Side-chain edits in a minibinder against a Pleurodeles waltl NTR domain-containing protein

The target is an NTR domain-containing protein from Pleurodeles waltl.

Target sequence: MISLFNICPPSDACPCVDFHLQSFFCNWDFVIKGEFLTERNVTTHSGFSREGYDILVKKVFKGGDLLGKVIFVSRMVGTSCEIRYDYRNTDCLIIGRGSSTSDNMYLNACSYVSLWSQLSANQIKGIHGAYSAGCNCTIWFCSGEQCAPTTCPLMDLDRDSDKALKERCVSKNGTCTWESVQ

Starting minibinder: SLIRDILKYFPYMTGEEKERFKKLAPEFNVYISDPDKAEEAEKVQKEFMEFREELREKYGHKLQ

The predicted pose of the binder on its target:
């Protein structure tokens, strides 16, 4: 089974609200470049079984002191937001929830996981820092007059759109607008 | 996906329907981010599914 490229997992019943990579960078807990190693089960402190992945962390953009570690990241199972990845021998961008300090890092159907090689040059620049400058803005579903001054509208959710591949939302004089990532 | 389906109706939605969507979406994101809030996330997800069906009944003919 080969790896699938997903900006947002296509669960029919899971209401994922983040689609643009900047939203993931700003709103999610860890952002790493890493390699999925093994899939395994663990028993949590409360006695529940968790399925998940060992991930070799090769770079940390957000999420604390993870560099060079093999971390366990659980996956959501048994709900409409369940997800499974079958990546092997390749670098991925992995964006998820939780913290290593709480021993509670996890991925769900709304997480952002993609092959590193599929990222555009502008997305890579975004992850390296350009998206951080826009975290005081909101990327949201709106149009025209409905959009607050601090909101950049996103209505085209295609992962191949110019907004997805090339742009970021940043504030200029209290108003957030789309612009190309430099 | 559920959100993509709802957004198909965005041009036809009333202001009240857009406000309902605006309230539900961030609420789900907060709950799905917390493993201790799974029951709350499921409740909001169910409201999203009901909202989609209401929009489909009201506006579904406009997409054909």
């Amino acid at each position: 089974m080969i790896s699938l490229f997903n900006i947002c997992p296509p669960s029919d019943a899971c209401p994922c609200v983040d689609f643009h990579l900047q939203s993931f960078f700003c709103n999610w807990d860890f952002v790493i470049k890493g390699e999925f190693l093994t899939e395994r089960n663990v028993t949590t402190h409360s006695g529940f079984s968790r399925e998940g992945y060992d991930i070799l962390v090769k770079k940390v953009f957000k999420g604390g002191d993870l560099l060079g570690k093999v971390i366990f990241v659980s996956r959501m199972v048994g709900t409409s937001c369940e997800i499974r990845y079958d990546y092997r021998n390749t670098d991925c961008l992995i964006i998820g929830r939780g913290s290593s300090t709480s021993d509670n890092m996890y991925l769900n159907a709304c997480s952002y996981v993609s092959l590193w090689s599929q990222l555009s040059a502008n997305q890579i620049k975004g992850i390296h820092g350009a998206y951080s400058a826009g975290c005081n803005c909101t990327i949201w579903f709106c149009s025209g007059e409905q959009c607050a001054p601090t909101t950049c509208p996103l209505m085209d959710l295609d992962r191949d759109s110019d907004k997805a591949l090339k742009e970021r939302c940043v504030s200029k004089n209290g108003t957030c607008t789309w612009e190309s990532v430099q | 996906s559920l959100i993509r389906d709802i957004l198909k109706y965005f041009p036809y939605m009333t202001g009240e329907e857009k406000e309902r969507f605006k309230k539900l979406a961030p609420e789900f994101n907060v709950y799905i981010s917390d493993p201790d809030k799974a029951e709350e996330a499921e409740k909001v997800q169910k409201e999203f599914m009901e909202f989609r069906e209401e929009l489909r009944e009201k506006y579904g003919h406009k997409l054909q």

All structures and outcomes given here are computed predictions, and none has been verified by measurement.

With K18F and I32F included, the binder is predicted to underperform the starting design, which remains the template. Both edits fall in helix 2, where K18 only grazes target Q146 and I32 rests against target M76. The mutant cannot be placed reliably on the target. A phenyl ring may be too bulky beside M76, but the loss cannot be assigned to either edit.

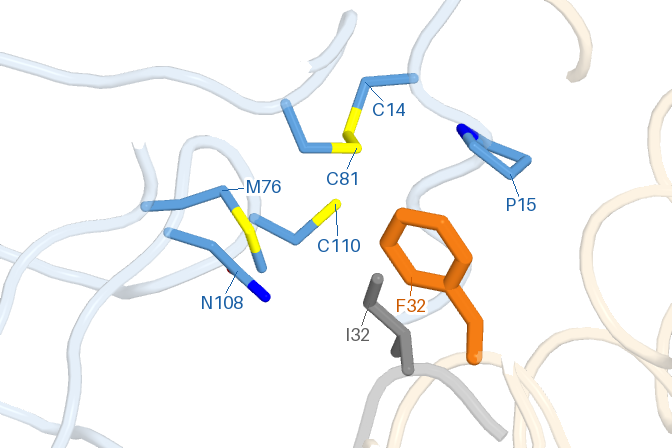
I32F beside target M76, C81 and N108, with the old side chain in gray, the new one in orange and target residues in blue. In every panel, a dashed line is a polar contact in that particular model; the description keeps to bonds found in a majority of the models.

The E57D mutant is expected to bind about as well as the template, which is kept. This helix 3 position makes no lasting contact with the target as either residue, and the edit preserves the charge.

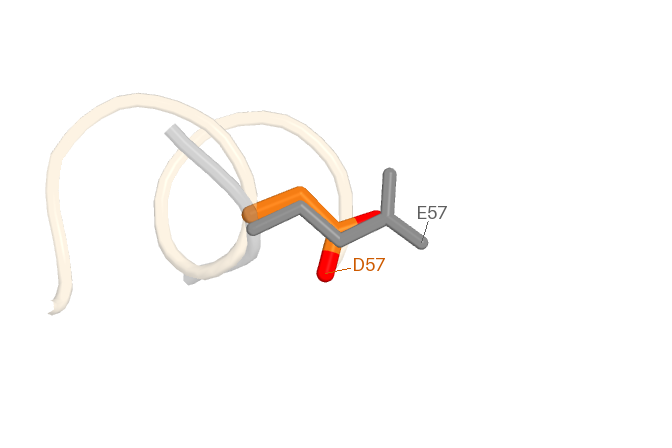
E57D, with no target residue near enough to be drawn.

In the R4F mutant, predicted recognition of the target is improved over the template. R4, in helix 1, touches target L157, hydrogen-bonds to its backbone and forms a salt bridge with D158. F4 gives up these polar links and lies against target F19, F141 and L154 through L157, a largely hydrophobic patch that plausibly suits an aromatic ring. Binder E42 also gains hydrogen bonds to target S80. This mutant becomes the template.

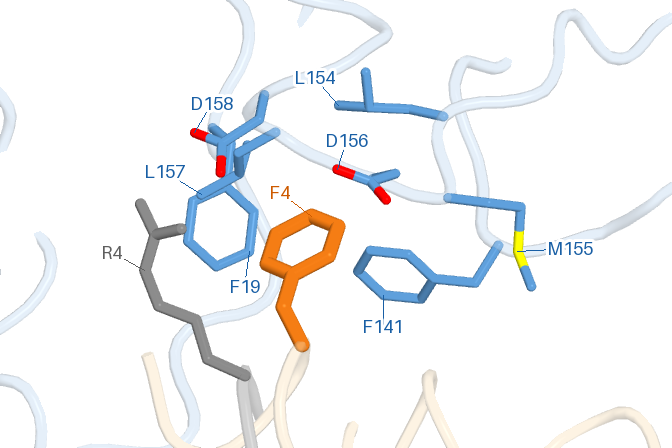
R4F with target F19, F141 and L154 through D158.

Benchmarked against the template, the I3L mutant ranks far lower for predicted binding and is dropped. I3, in helix 1, fits against target P15, F19 and F141, whereas the leucine version yields no dependable model of the complex. The two residues are equal in size, so the site probably depends on where the side chain branches.

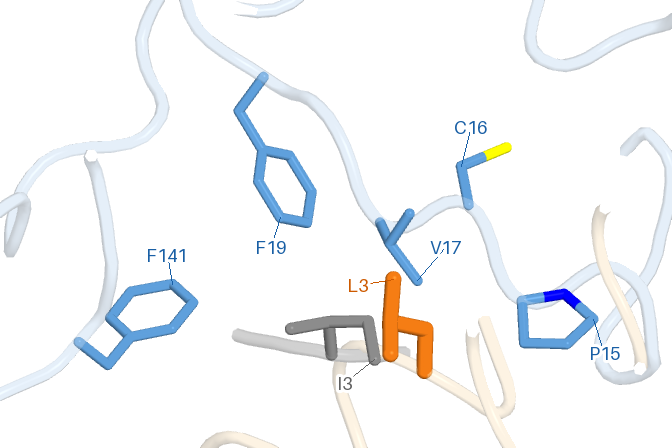
I3L with target P15, F19 and F141.

As long as Q45R is included, the binder is expected to outbind the template. Q45, in helix 3, touches target P15 and hydrogen-bonds to S80 and the A13 backbone. R45 keeps the backbone bond and the P15 contact, loses the bond to S80 and adds contact with A13. Its longer chain may cover this loop better, and its charge may suit nearby target D12, although it forms no salt bridge. The template now carries R4F and Q45R.

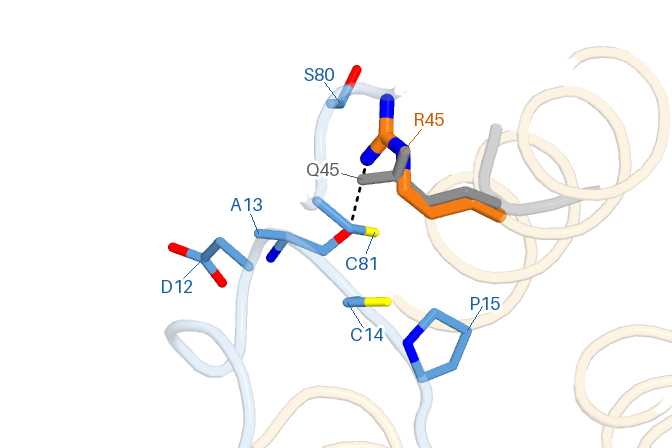
Q45R with target D12, A13, P15 and S80.

The mutant combining F4R and E50K is modelled to bind the target worse and is not kept. The restored arginine trades the broad hydrophobic contact of F4 for its earlier links to target L157 and D158. Position 50, in helix 3, stays clear of the target before and after. Losing the ring is a plausible cause, but the charge reversal at 50 may contribute.

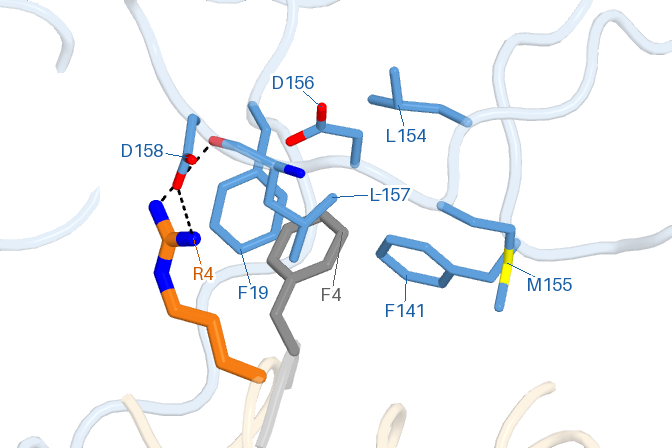
F4R with target F19, F141, L157 and D158.

In the F28Y mutant, predicted recognition is far poorer than in the template, which stays. F28, in helix 2, lies against target C14 and P15, and with tyrosine the model finds no trustworthy binding arrangement. The only addition is a hydroxyl, suggesting that the site lacks room or a polar partner for it.

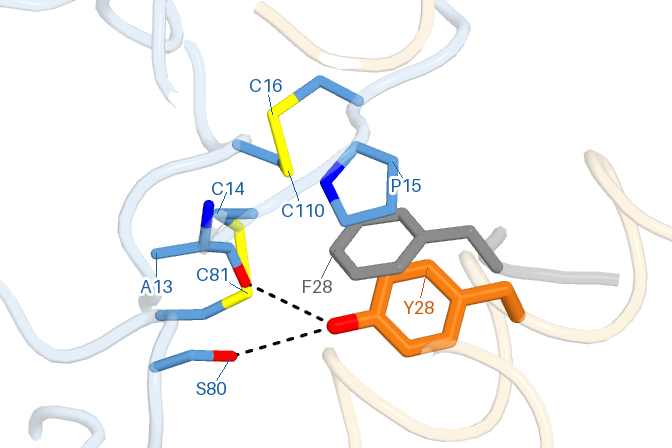
F28Y with target C14, P15 and C81.

Set against the template that now includes Q45R, I3L again ranks far lower for predicted binding and is discarded. I3 still meets target P15, F19 and F141, and leucine again leaves the complex unresolved, supporting the inference that shape matters here.

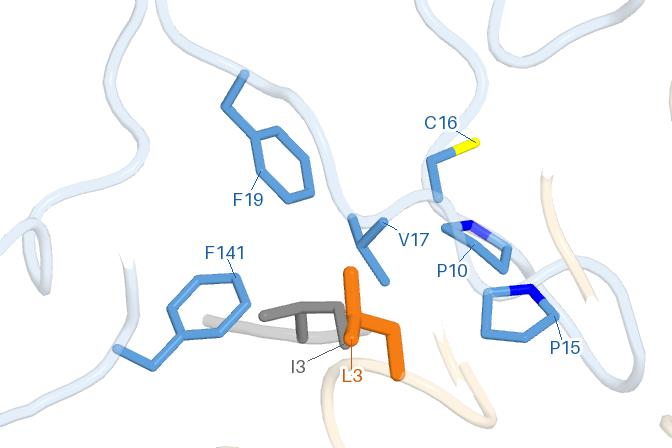
I3L with target P15, V17, F19 and F141.

With K22D and Y31L included, the binder is predicted to outbind the template. In helix 2, K22 has no persistent target contact, while D22 hydrogen-bonds to target W140, whose indole NH is a natural partner for a carboxylate. Neither Y31 nor L31 engages the target, though binder F28 and I32 both gain contact with target C81. The new bond or a subtle repacking could be responsible, and the edits are not separated. Both join the template.

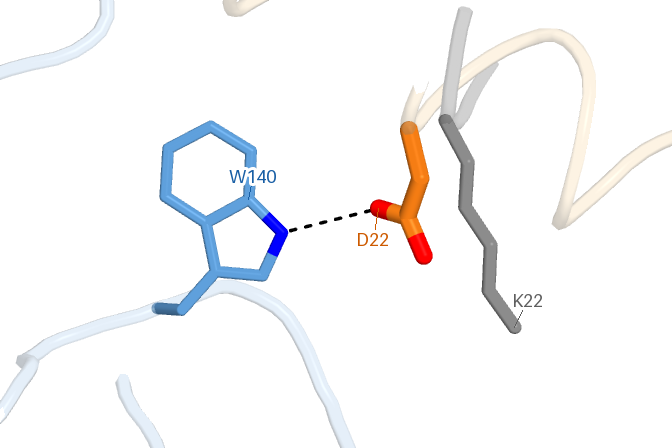
K22D with target W140.

The S33G mutant is expected to bind far worse and is rejected. S33, at the end of helix 2, touches and hydrogen-bonds to target R97, and makes a backbone hydrogen bond to Y106. G33 only brushes target M76, Y106 and N108, and the distant binder F4 loses target F141, M155 and D156. Removing the hydroxyl and loosening the backbone probably releases an anchor that positions the whole binder.

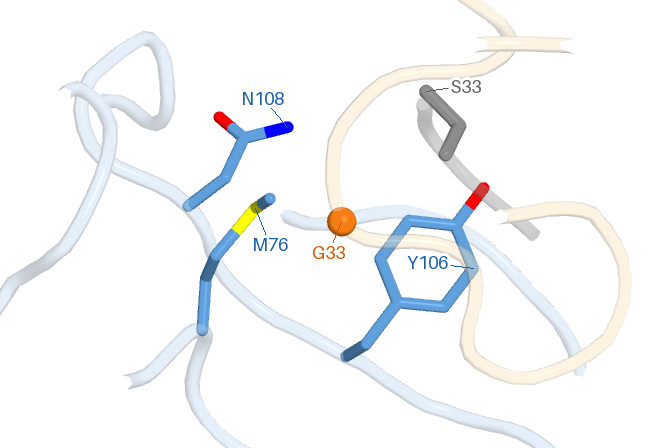
S33G with target M76, Y106 and N108, the old binder being overlaid on the new pose.

In the mutant carrying F4R alone, predicted recognition is about equal to that of the template, which retains F4. R4 keeps only target L157 from the patch under the ring and hydrogen-bonds to its backbone, while binder L7 also reaches L157. The earlier advantage of phenylalanine therefore seems to depend on the rest of the binder, and the contacts do not show why.

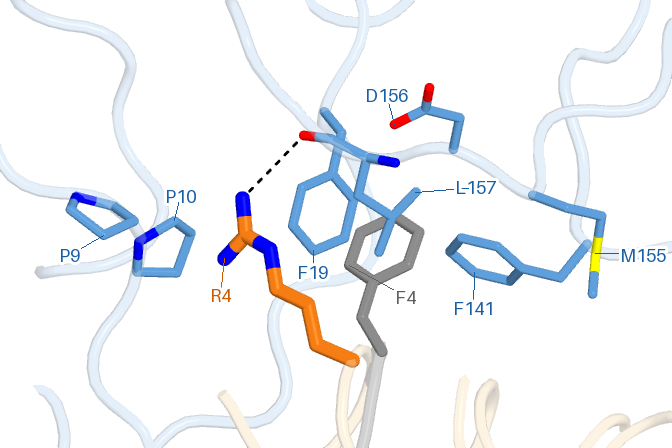
F4R with target F19, F141 and M155 through L157.

Compared with the template, the mutant pairing F4R with S33G ranks far lower for predicted binding and is set aside. R4 again holds only target L157, and G33 loses the bonds to target R97 and Y106. Since F4R alone is about neutral on this template and S33G alone is very costly, the glycine is the likely cause.

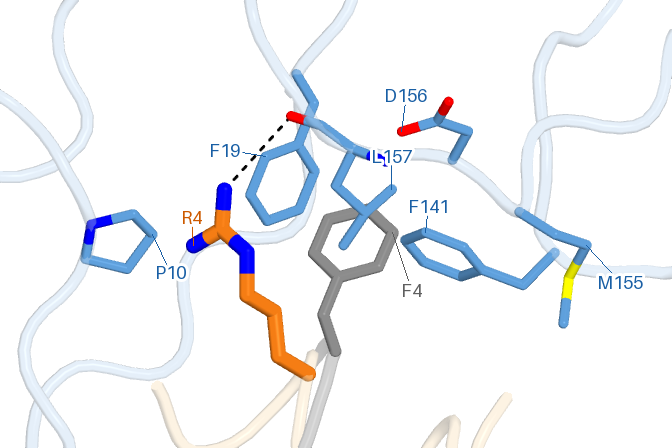
F4R with target F19, F141 and L157.

As long as F28N is included, the binder is expected to fall far short of the template, which is unchanged. F28 covers target C14, P15 and C81. N28 touches only P15 and hydrogen-bonds to its backbone, while binder F4 loses target F19, F141 and M155. A small polar group apparently cannot replace the ring on this nonpolar surface.

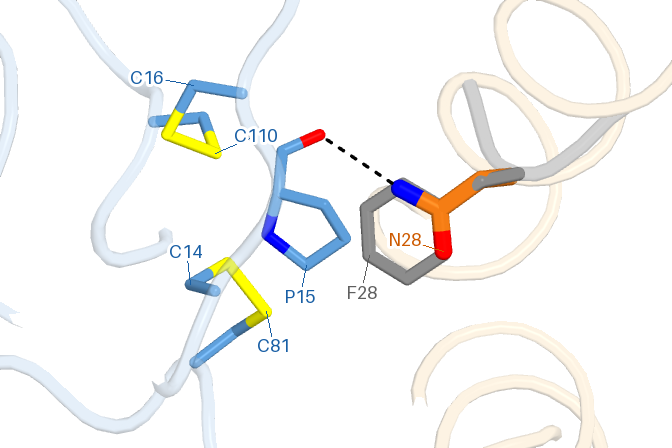
F28N with target C14, P15 and C81.

The F10Y mutant is predicted to bind far worse and is not adopted. F10, in helix 1, lies against target Q146 and M155. Y10 keeps M155, exchanges Q146 for F141 and C142, and hydrogen-bonds to the F141 backbone. These contacts look favorable and do not explain the loss, although burying a hydroxyl may cost more than its bond returns.

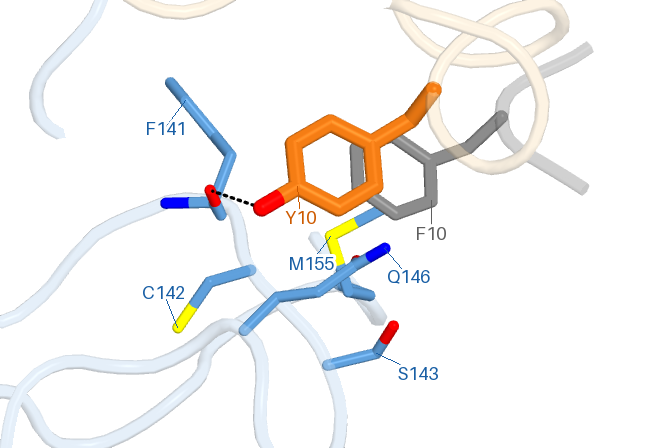
F10Y with target F141, C142, Q146 and M155.

In the mutant with F4R and L24M, modelled recognition roughly matches that of the template, so neither edit is kept. R4 leaves most of the hydrophobic patch but bonds to the target L157 backbone and pairs with D158, which may compensate. Position 24, in helix 2, has no stable target contact as leucine or methionine.

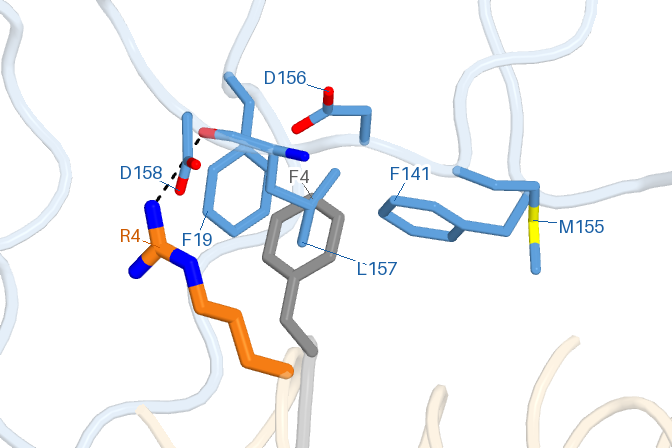
F4R with target F141, L157 and D158.

Benchmarked against the template, the mutant with F10Y and S33G ranks far lower for predicted binding and is dropped. Y10 leaves target Q146 and M155 for F141 and its backbone. G33 replaces the links to target R97 and Y106 with a backbone hydrogen bond to N108. The binder shifts on the target, with L2 losing target P15 and I3 losing target F19. Each edit is very costly alone, and neither rescues the other.

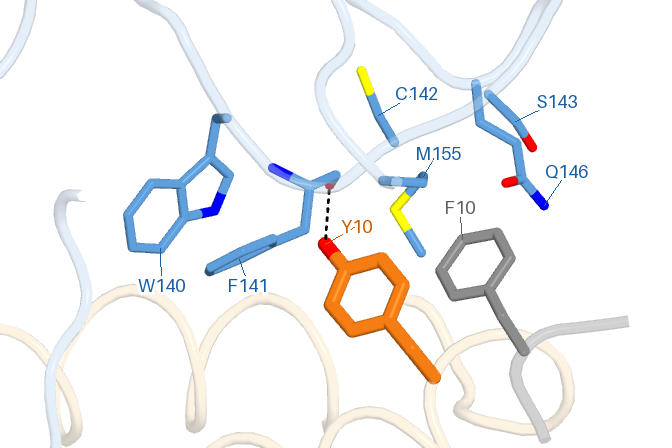
F10Y with target F141, Q146 and M155.

With F28L included, the binder is predicted to underperform the template by a wide margin, and F28 stays. L28 retains target P15 but not C14 or C81, and binder F4 slips off target F141, M155 and D156. Together with the tyrosine and asparagine results, this suggests that the site needs the size and flat shape of a phenyl ring, with no polar addition.

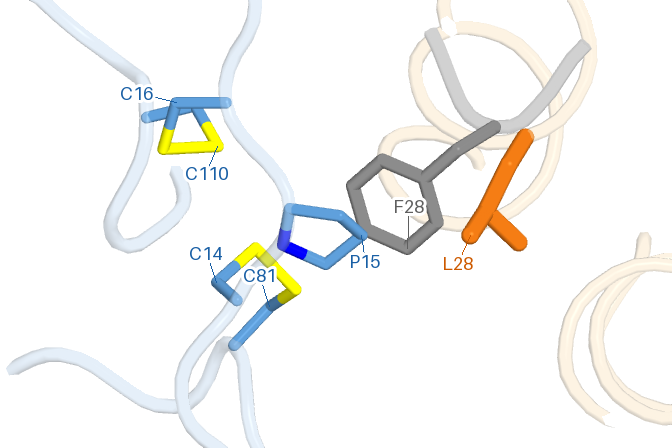
F28L with target C14, P15 and C81.

The R52H mutant is expected to bind about equally, and the template is retained. R52, in helix 3, forms a salt bridge with target D12, while H52 makes no regular contact. The bridge seems to add little, although binder D5 also ceases to sit near the like-charged D12, which could offset its loss.

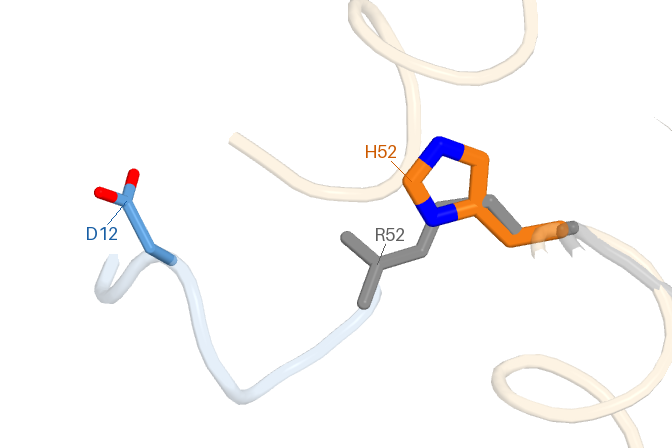
R52H with target D12.

The best design overall carries R4F, K22D, Y31L and Q45R. It is predicted to bind far better than the starting design, and its interface is modelled with confidence.

Final minibinder: SLIFDILKYFPYMTGEEKERFDKLAPEFNVLISDPDKAEEAEKVRKEFMEFREELREKYGHKLQ

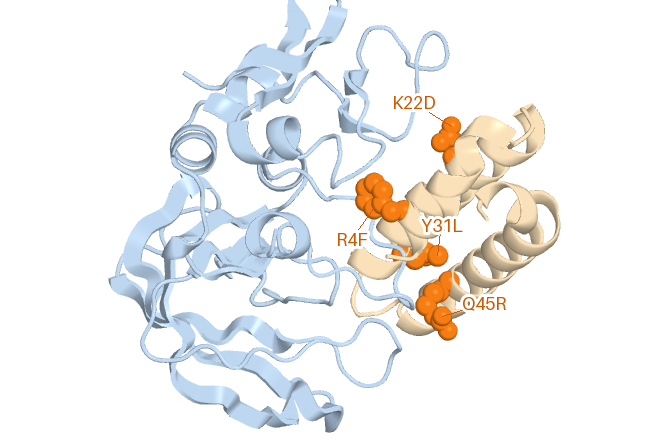
The final complex, with the target in pale blue, the binder in pale orange and the side chains that differ from the start as orange spheres.

The predictions favor a binder with closely fitted nonpolar side chains on this target's loops: isoleucine at 3 against target P15, F19 and F141, phenylalanine at 28 against target C14, P15 and C81, and phenylalanine at 10 beside target M155. They also favor serine at 33, bonded to target R97 and Y106, and arginine at 45 along target A13 and P15. Aspartate at 22, facing target W140, is favored in combination with leucine at 31. Phenylalanine at 4 suits the patch around target F141 and M155, although arginine does about as well once the other edits are present. The salt bridge from binder position 52 appears dispensable, and conservative changes at 24 and 57 seem to matter little. The edits to avoid, by these predictions, are leucine at 3, tyrosine at 10 or 28, smaller side chains at 28, glycine at 33, and phenylalanines introduced together at 18 and 32.